The target is an acylphosphatase from Methanomicrobiales.

Target sequence: MKTVEIKITGRVQGIGMRNCIRHLAGKLNIRGEVMNLPDGAVRIVATLDPILLDKFISTIYGCPRALIKDIETAEIQTRSFREFSILKTDD

Starting nanobody, numbered sequentially along the chain: QVQLQESGGGLVQPGGSLRLSCAASGFTSNILEMRWYRQAPGEEREFVAFILSFTGFTNYADSVKGRFTISRDNGKNTLYLQMNSLKPEDTAVYFCVAKTYNFNTSWGQGTQVTVSS

Here is the predicted structure of the unmutated complex.
């Protein structure tokens, strides 16, 4: 298991993207979180077996109404999650 | 480790075609994705296209959609970029990039593509 940051750029906010990603993560039994960034991108932090990453990325491109320019990934420090959640800006 | 070697660059007239190749060697079975980037003089590197190793899913920058095709040779460790309907703005050094499932990234040396009359 590794923790991965996934940054999705393009026209990806305000279209139900975070709900689509949560649904796809649930189908793959992936734990983590997704949030909108101030620059218009969507950020995912997921703890997963890296073998699932190819499938996860490919299915994200299928999210309706999204115009994805690129999806970038990087390994980050390991974190544990109980579920896959949408993060809000109100704390 | 993955080592990458690009080839197929050159000088071509507008409207022409080129096919770039990228030969991968080393632990190539651990490759998650391969990409093409390009960089024109005085500009930042620009994403061109990628292909995922397992699903074969591809994606392209808007500026090249419909003109460029990324592909892989089955059973060989060679990435291709077929470039059709070339324009002067496609002039750049093109880089092959591989990222592994261990998140190691390897870059090729680059191959020059020049589109000019």
């Amino acid at each position: 298991m590794k923790t991965v940051e996934i940054k999705i750029t393009g026209r990806v906010q305000g279209i139900g993207m975070r709900n689509c990603i949560r649904h796809l993560a649930g189908k793959l039994n992936i734990r983590g979180e997704v949030m909108n960034l101030p620059d218009g991108a969507v950020r995912i932090v997921a703890t997963l077996d890296p073998i699932l990453l190819d499938k996860f990325i490919s299915t994200i491109y299928g999210c309706p109404r999204a115009l994805i320019k690129d999806i970038e990934t990087a390994e980050i420090q390991t974190r544990s999650f109980r579920e896959f959640s949408i993060l809000k800006t109100d704390d | 480790q993955v080592q990458l070697q690009e080839s197929g660059g050159g000088l071509v007239q507008p409207g022409g075609s080129l096919r770039l190749s990228c030969a991968a060697s080393g632990f190539t079975s651990n490759i998650l994705e391969m990409r093409w980037y390009r960089q024109a003089p005085g500009e930042e590197r620009e994403f061109v296209a990628f292909i995922l190793s397992f699903t074969g899913f591809t994606n392209y920058a808007d500026s090249v959609k419909g003109r460029f095709t990324i592909s892989r040779d089955n059973g060989k460790n060679t990435l291709y970029l077929q470039m059709n309907s070339l324009k002067p703005e496609d002039t750049a050094v093109y880089f092959c990039v591989a990222k592994t499932y261990n998140f190691n990234t390897s870059w090729g040396q680059g191959t020059q593509v020049t589109v000019s009359s």

All structures and binding effects described here are computed predictions rather than measurements.

## Round 1: Position 35

Mutating the binder's arginine 35 to threonine, in CDR1, is computed to be strongly unfavorable. Arg35 forms a salt bridge with target Asp70 and a hydrogen bond to the backbone of target Ile71. Threonine is short and uncharged, so it probably cannot supply either, and the variant has no reliable modelled pose. The starting design remains the parent sequence.

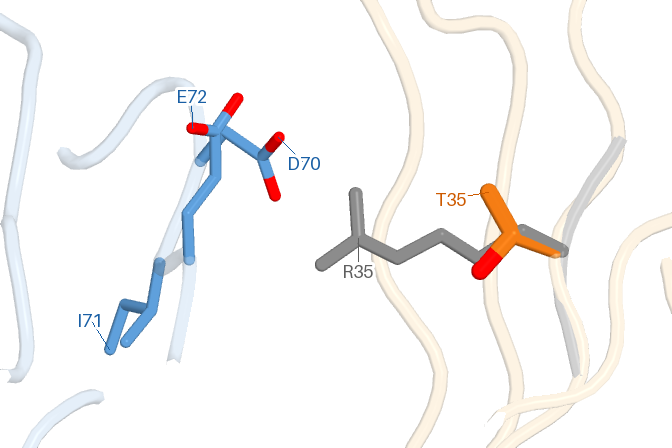
Arginine 35 to threonine, overlaid on the parent pose near target Asp70 and Ile71, with the old side chain gray, the new one orange and target residues blue. These views use one predicted model apiece and draw its polar contacts as dashes; only those that persist from model to model count as bonds in the text.

## Round 2: Positions 29 and 53

With serine 29 to phenylalanine in CDR1 and serine 53 to leucine in CDR2, the binder is predicted to bind more tightly. Position 29 makes no consistent target contact before or after. At position 53, a backbone hydrogen bond to target Asp54 gives way to a glancing contact. These contacts do not explain the gain, and neither mutation can be credited alone. Both enter the parent sequence.

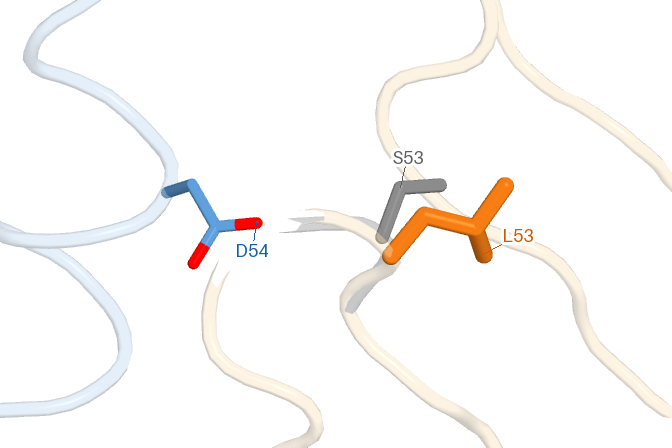
Serine 53 to leucine, beside target Asp54.

## Round 3: Position 52

Changing leucine 52 to arginine in CDR2 makes predicted binding much weaker. Binder Leu52 rests against Asp54, Ile57 and Ser58 on a target helix. A long, charged side chain is probably hard to accommodate there, even with an aspartate nearby. No convincing complex emerges, and leucine stays.

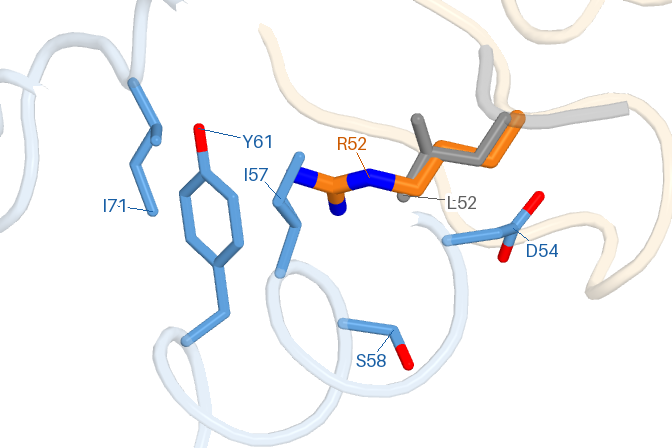
Leucine 52 to arginine, overlaid on the parent pose near target Asp54, Ile57 and Ser58.

## Round 4: Position 54

Phenylalanine 54 to leucine, also in CDR2, is computed to be favorable. Both binder residues lie against target Asp54 and hydrogen-bond to it through their backbone. With the contacts unchanged, one can only infer that leucine's shape suits the helix surface better than a flat ring does. Leu54 joins the parent sequence.

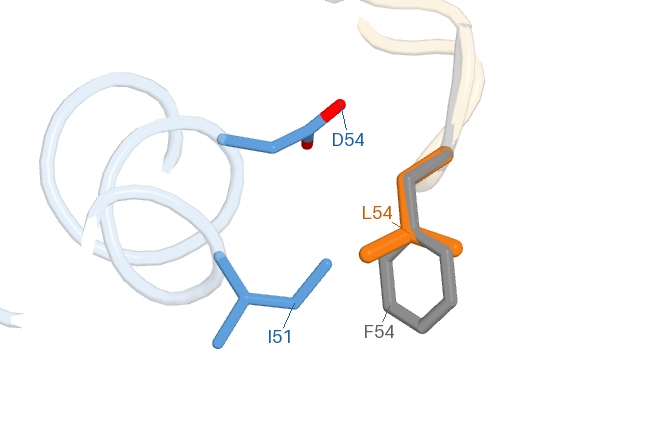
Phenylalanine 54 to leucine, near target Ile51 and Asp54.

## Round 5: Positions 35 and 101

Combining arginine 35 to lysine with tyrosine 101 to methionine, in CDR3, gives much weaker predicted binding. Lys35 keeps the salt bridge to target Asp70 and the hydrogen bond to Ile71. Binder Tyr101 sits against target Pro50 and Ile51, whereas methionine only grazes these and Lys2.

The changes spread. Binder Leu32 loses contact with target Asp54, and binder Lys99 loses one hydrogen bond to target Thr73. Binder Tyr37 gains a hydrogen bond to target Asp70, while binder Leu54 and Phe103 reach target Ile51 and Pro50, respectively. Losing the ring's broad surface may matter, but the two mutations cannot be separated. Neither is kept.

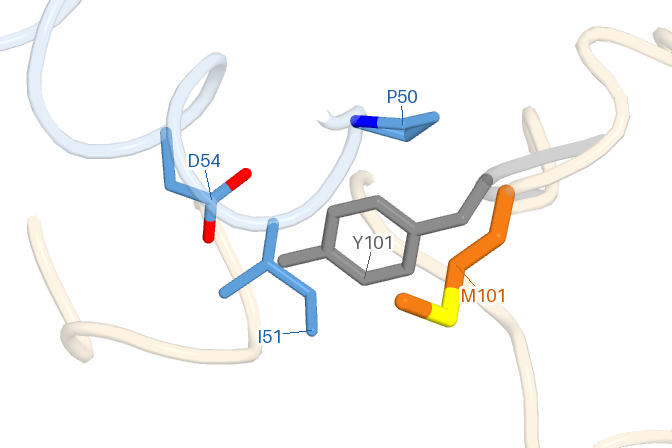
Tyrosine 101 to methionine, near target Pro50, Ile51 and Asp54.

## Round 6: Position 57

The variant with phenylalanine 57 to tyrosine, in CDR2, is predicted to bind more weakly. Either ring lies against target Ser58 and Tyr61, and binder Thr55 gains contact with Ser58. The contacts offer no clear cause, although the added hydroxyl may give up water without finding a partner. The parent sequence retains Phe57.

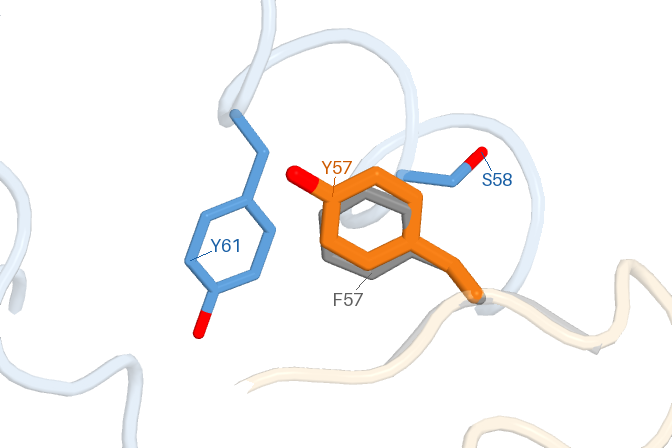
Phenylalanine 57 to tyrosine, beside target Ser58 and Tyr61.

## Round 7: Position 54

Predicted binding is weaker after mutating leucine 54 to isoleucine. The backbone hydrogen bond and packing with target Asp54 both persist. Isoleucine is the same size as leucine but branches closer to the backbone, which may suit this loop less well. Leu54 remains.

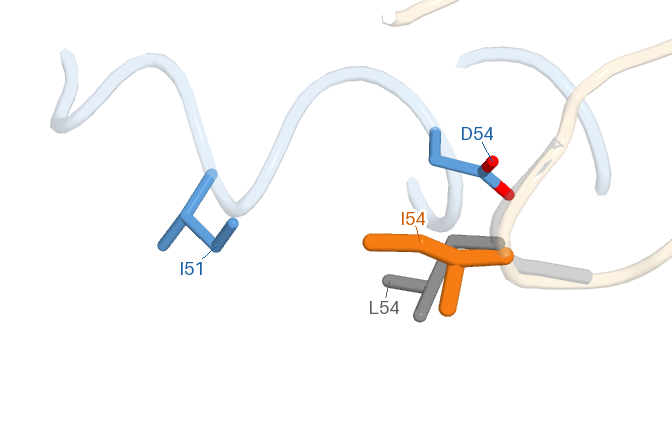
Leucine 54 to isoleucine, near target Ile51 and Asp54.

## Round 8: Position 52

Leucine 52 to tyrosine is computed to be highly unfavorable. Leucine nestles against target Asp54, Ile57 and Ser58, but the tyrosine variant cannot be placed with confidence. A rigid ring with a polar tip probably demands more room than this site offers. The parent sequence is unchanged.

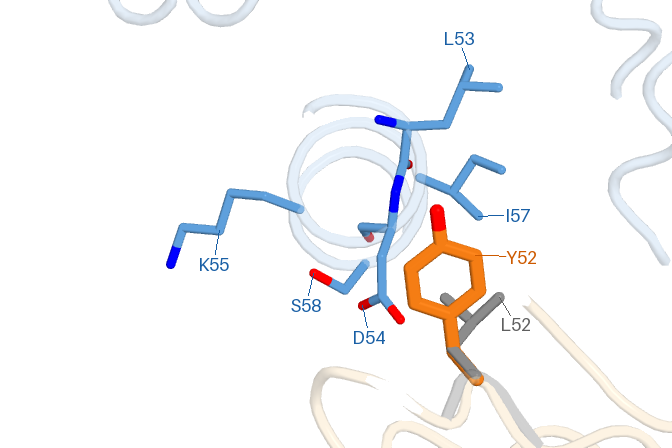
Leucine 52 to tyrosine, overlaid on the parent pose near target Asp54, Ile57 and Ser58.

## Round 9: Position 52

With leucine 52 to phenylalanine, the binder is predicted to bind more weakly. The ring still meets target Asp54 and Ile57 but loses Ser58. Its penalty is smaller than tyrosine's, suggesting that the hydroxyl adds a cost beyond that of the ring's shape. Leucine is retained.

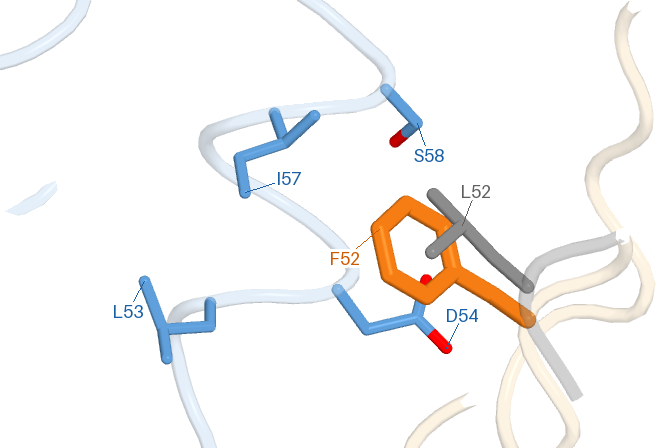
Leucine 52 to phenylalanine, near target Asp54, Ile57 and Ser58.

## Round 10: Position 54

Mutating leucine 54 to histidine weakens predicted binding. Histidine preserves the packing and backbone hydrogen bond with target Asp54, so the contacts again leave the difference unexplained. A backbone bond can survive many substitutions, and the preference for leucine may reflect finer details of side-chain fit. The mutation is dropped.

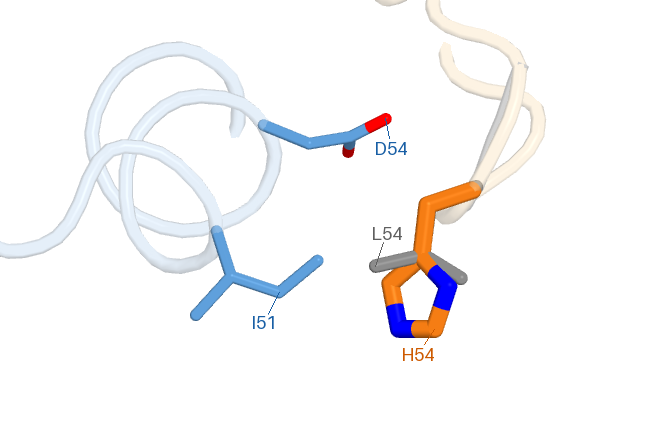
Leucine 54 to histidine, near target Ile51 and Asp54.

## Round 11: Positions 54 and 101

Together, leucine 54 to arginine and tyrosine 101 to phenylalanine are computed to be strongly unfavorable. Binder Arg54 keeps the contacts with target Asp54 and also reaches Ile51, but forms no salt bridge. Binder Phe101 holds target Pro50 while losing Ile51, and binder Leu32 loses its contact with target Leu53. Looser packing along the helix may contribute, though either mutation could be responsible. Neither is carried forward.

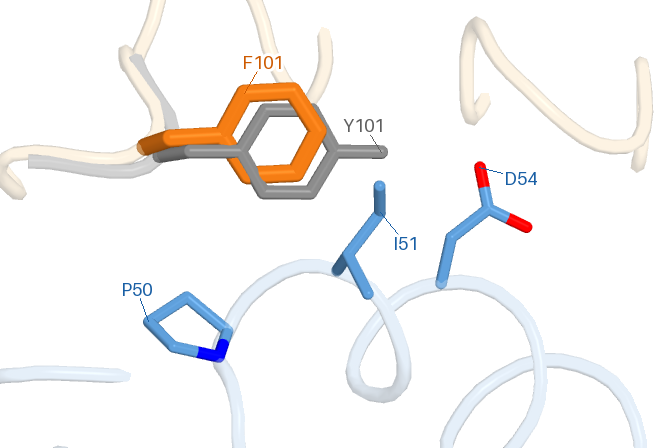
Tyrosine 101 to phenylalanine, near target Pro50, Ile51 and Asp54.

## Round 12: Positions 32 and 57

Predicted binding is far weaker with leucine 32 to phenylalanine, in CDR1, plus phenylalanine 57 to glutamine. In the parent sequence, Leu32 touches target Leu53 and Asp54, while Phe57 covers target Ser58 and Tyr61. The variant yields no dependable pose. Crowding at position 32, loss of the ring at 57, or both could account for this, and the pair is discarded.

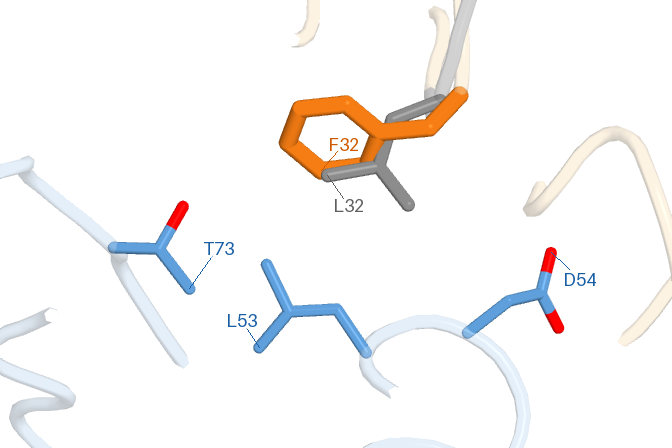
Leucine 32 to phenylalanine, overlaid on the parent pose near target Leu53, Asp54 and Thr73.

## Round 13: Position 52

The leucine 52 to isoleucine variant is predicted to bind much more weakly. Leucine's fit against target Asp54, Ile57 and Ser58 gives way to an uncertain pose. Since size and hydrophobicity are conserved, the site appears to select for shape, consistent with the results for arginine and both aromatic residues. Leu52 stays.

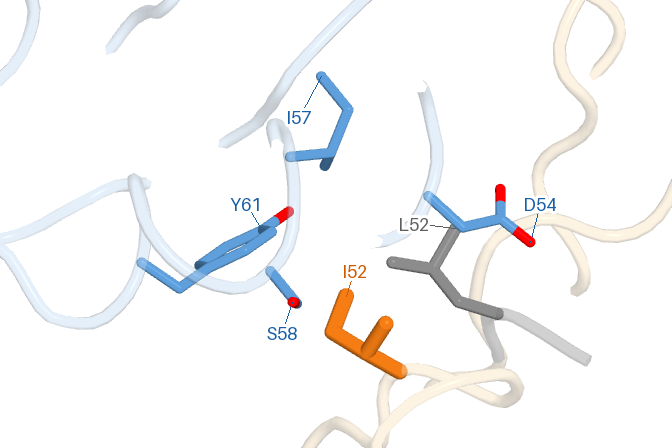
Leucine 52 to isoleucine, near target Asp54, Ile57 and Ser58.

## Round 14: Positions 53 and 103

Pairing leucine 53 to isoleucine with phenylalanine 103 to tyrosine, in CDR3, is computed to be very unfavorable. Binder Leu53 only brushes target Asp54, whereas Phe103 lies among target Lys2, Val4, Leu53, Ala74 and Glu75, where strands meet the helix. No reliable complex is modelled. A hydroxyl could disturb that largely nonpolar packing, but the mutation at 53 may also contribute. Neither is adopted.

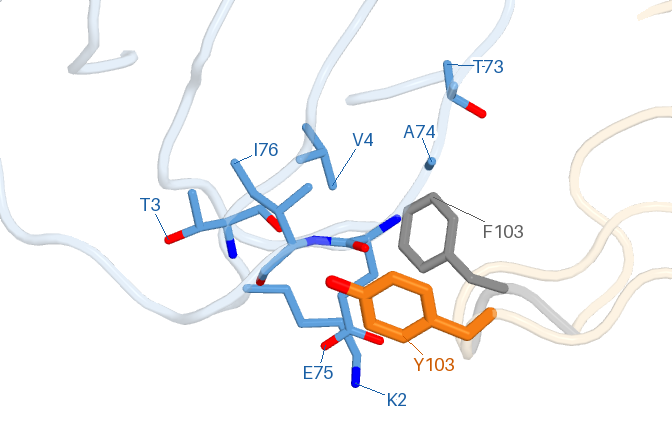
Phenylalanine 103 to tyrosine, overlaid on the parent pose near target Lys2, Val4, Ala74 and Glu75.

## Round 15: Position 103

On its own, phenylalanine 103 to tryptophan makes predicted binding far weaker. The phenyl ring fits among target Lys2, Val4, Leu53, Ala74 and Glu75, while the tryptophan variant has no well-defined pose. The site probably lacks space for a double ring. The parent sequence keeps Phe103.

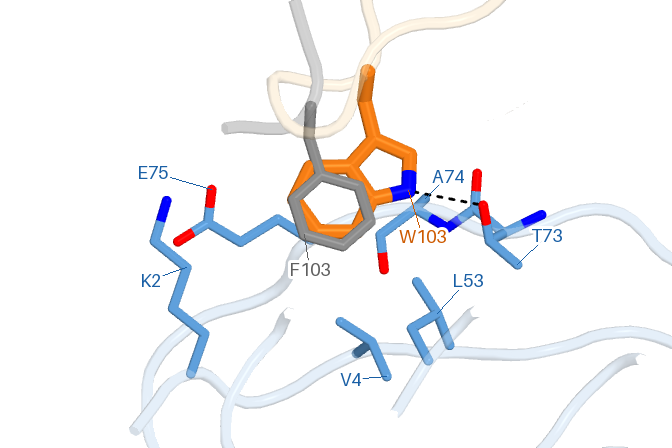
Phenylalanine 103 to tryptophan, near target Val4, Leu53 and Ala74.

## Round 16: Position 50

After phenylalanine 50 to valine, in CDR2, the binder is predicted to bind more tightly. Phe50 presses against target Tyr61, which valine scarcely reaches. Reduced contact does not itself explain a gain, but the smaller side chain may relieve crowding where binder Phe57 and Asn59 also meet Tyr61. Val50 enters the parent sequence.

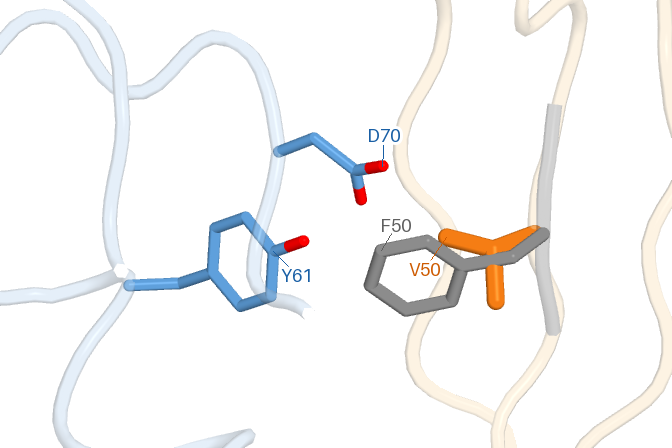
Phenylalanine 50 to valine, near target Tyr61 and Asp70.

## Round 17: Positions 50 and 101

Valine 50 to aspartate together with tyrosine 101 to phenylalanine gives much weaker predicted binding. The parent sequence has light contact from Val50 to target Tyr61 and packing from Tyr101 to target Pro50 and Ile51, but the variant's placement is uncertain. Aspartate may be repelled by nearby target Asp70. However, Phe101 also appears in the unfavorable pair of round 11, so the cause is unresolved. Both mutations are set aside.

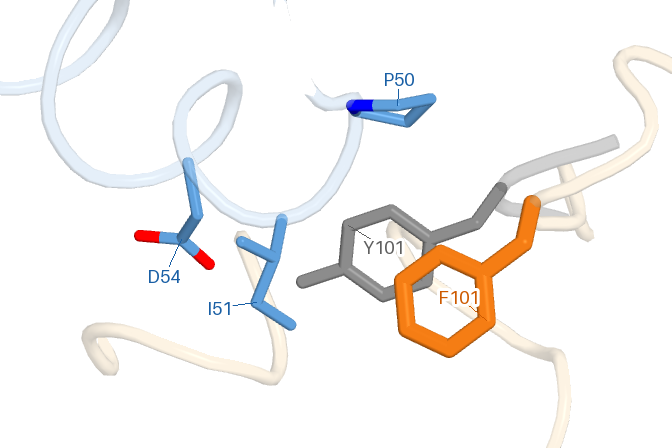
Tyrosine 101 to phenylalanine, overlaid on the parent pose near target Pro50, Ile51 and Asp54.

## Round 18: Positions 57 and 99

The combination of phenylalanine 57 to alanine and lysine 99 to proline, in CDR3, is computed to be strongly unfavorable. Alanine removes the ring that meets target Ser58 and Tyr61. Proline cannot donate the hydrogen bonds that Lys99 makes to the backbone and side chain of target Thr73, and it may reshape the loop. Either change could explain the lack of a credible pose, and neither is kept.

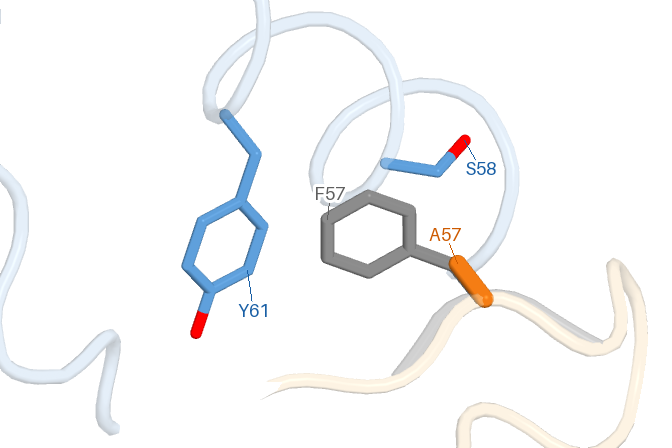
Phenylalanine 57 to alanine, overlaid on the parent pose beside target Ser58 and Tyr61.

## What the predictions favor

The best design is the parent sequence from round 16, carrying Phe29, Val50, Leu53 and Leu54. It has a confidently modelled interface and is predicted to bind much more tightly than the starting nanobody.

Final sequence: QVQLQESGGGLVQPGGSLRLSCAASGFTFNILEMRWYRQAPGEEREFVAVILLLTGFTNYADSVKGRFTISRDNGKNTLYLQMNSLKPEDTAVYFCVAKTYNFNTSWGQGTQVTVSS

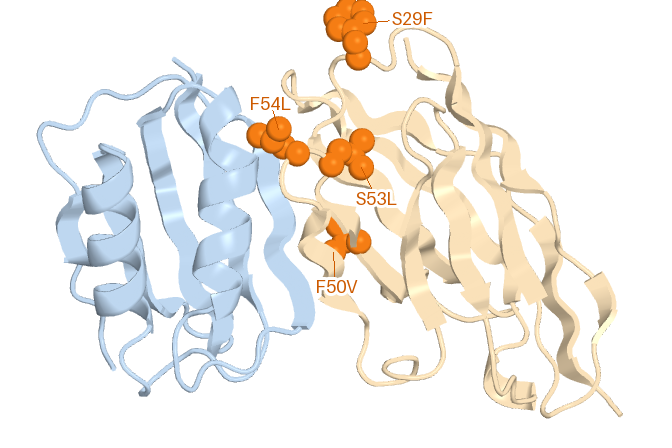
The final complex, with the target pale blue, the binder pale orange and side chains that differ from the start as orange spheres.

Along the target helix, the predictions favor nonpolar side chains of particular shapes: leucine at binder positions 52 and 54, phenylalanine at 57, and the smaller valine over phenylalanine at 50. Target Asp54 accepts hydrogen bonds from the backbone of binder residues 53 to 55 and from the Thr55 side chain. Binder Leu32 and Tyr101 add packing, although their replacements appear only in pairs.

Along the target strands, the modelled interface uses long, positive side chains: binder Arg35 for Asp70 and Ile71, and binder Lys99 for Thr73. Binder Phe47 rests against target Asp70, and binder Asn59 and Asn102 hydrogen-bond to target Lys69 and Lys2, respectively. Binder Phe103 fits a site lined by target Val4, Leu53 and Ala74.

The predictions argue against shortening binder Arg35 to threonine, enlarging Phe103, adding a hydroxyl at 57, or placing rings or isoleucine at 52 and 54. Arginine at 52 is likewise disfavored. This target appears to reward a close match in shape more than added bulk.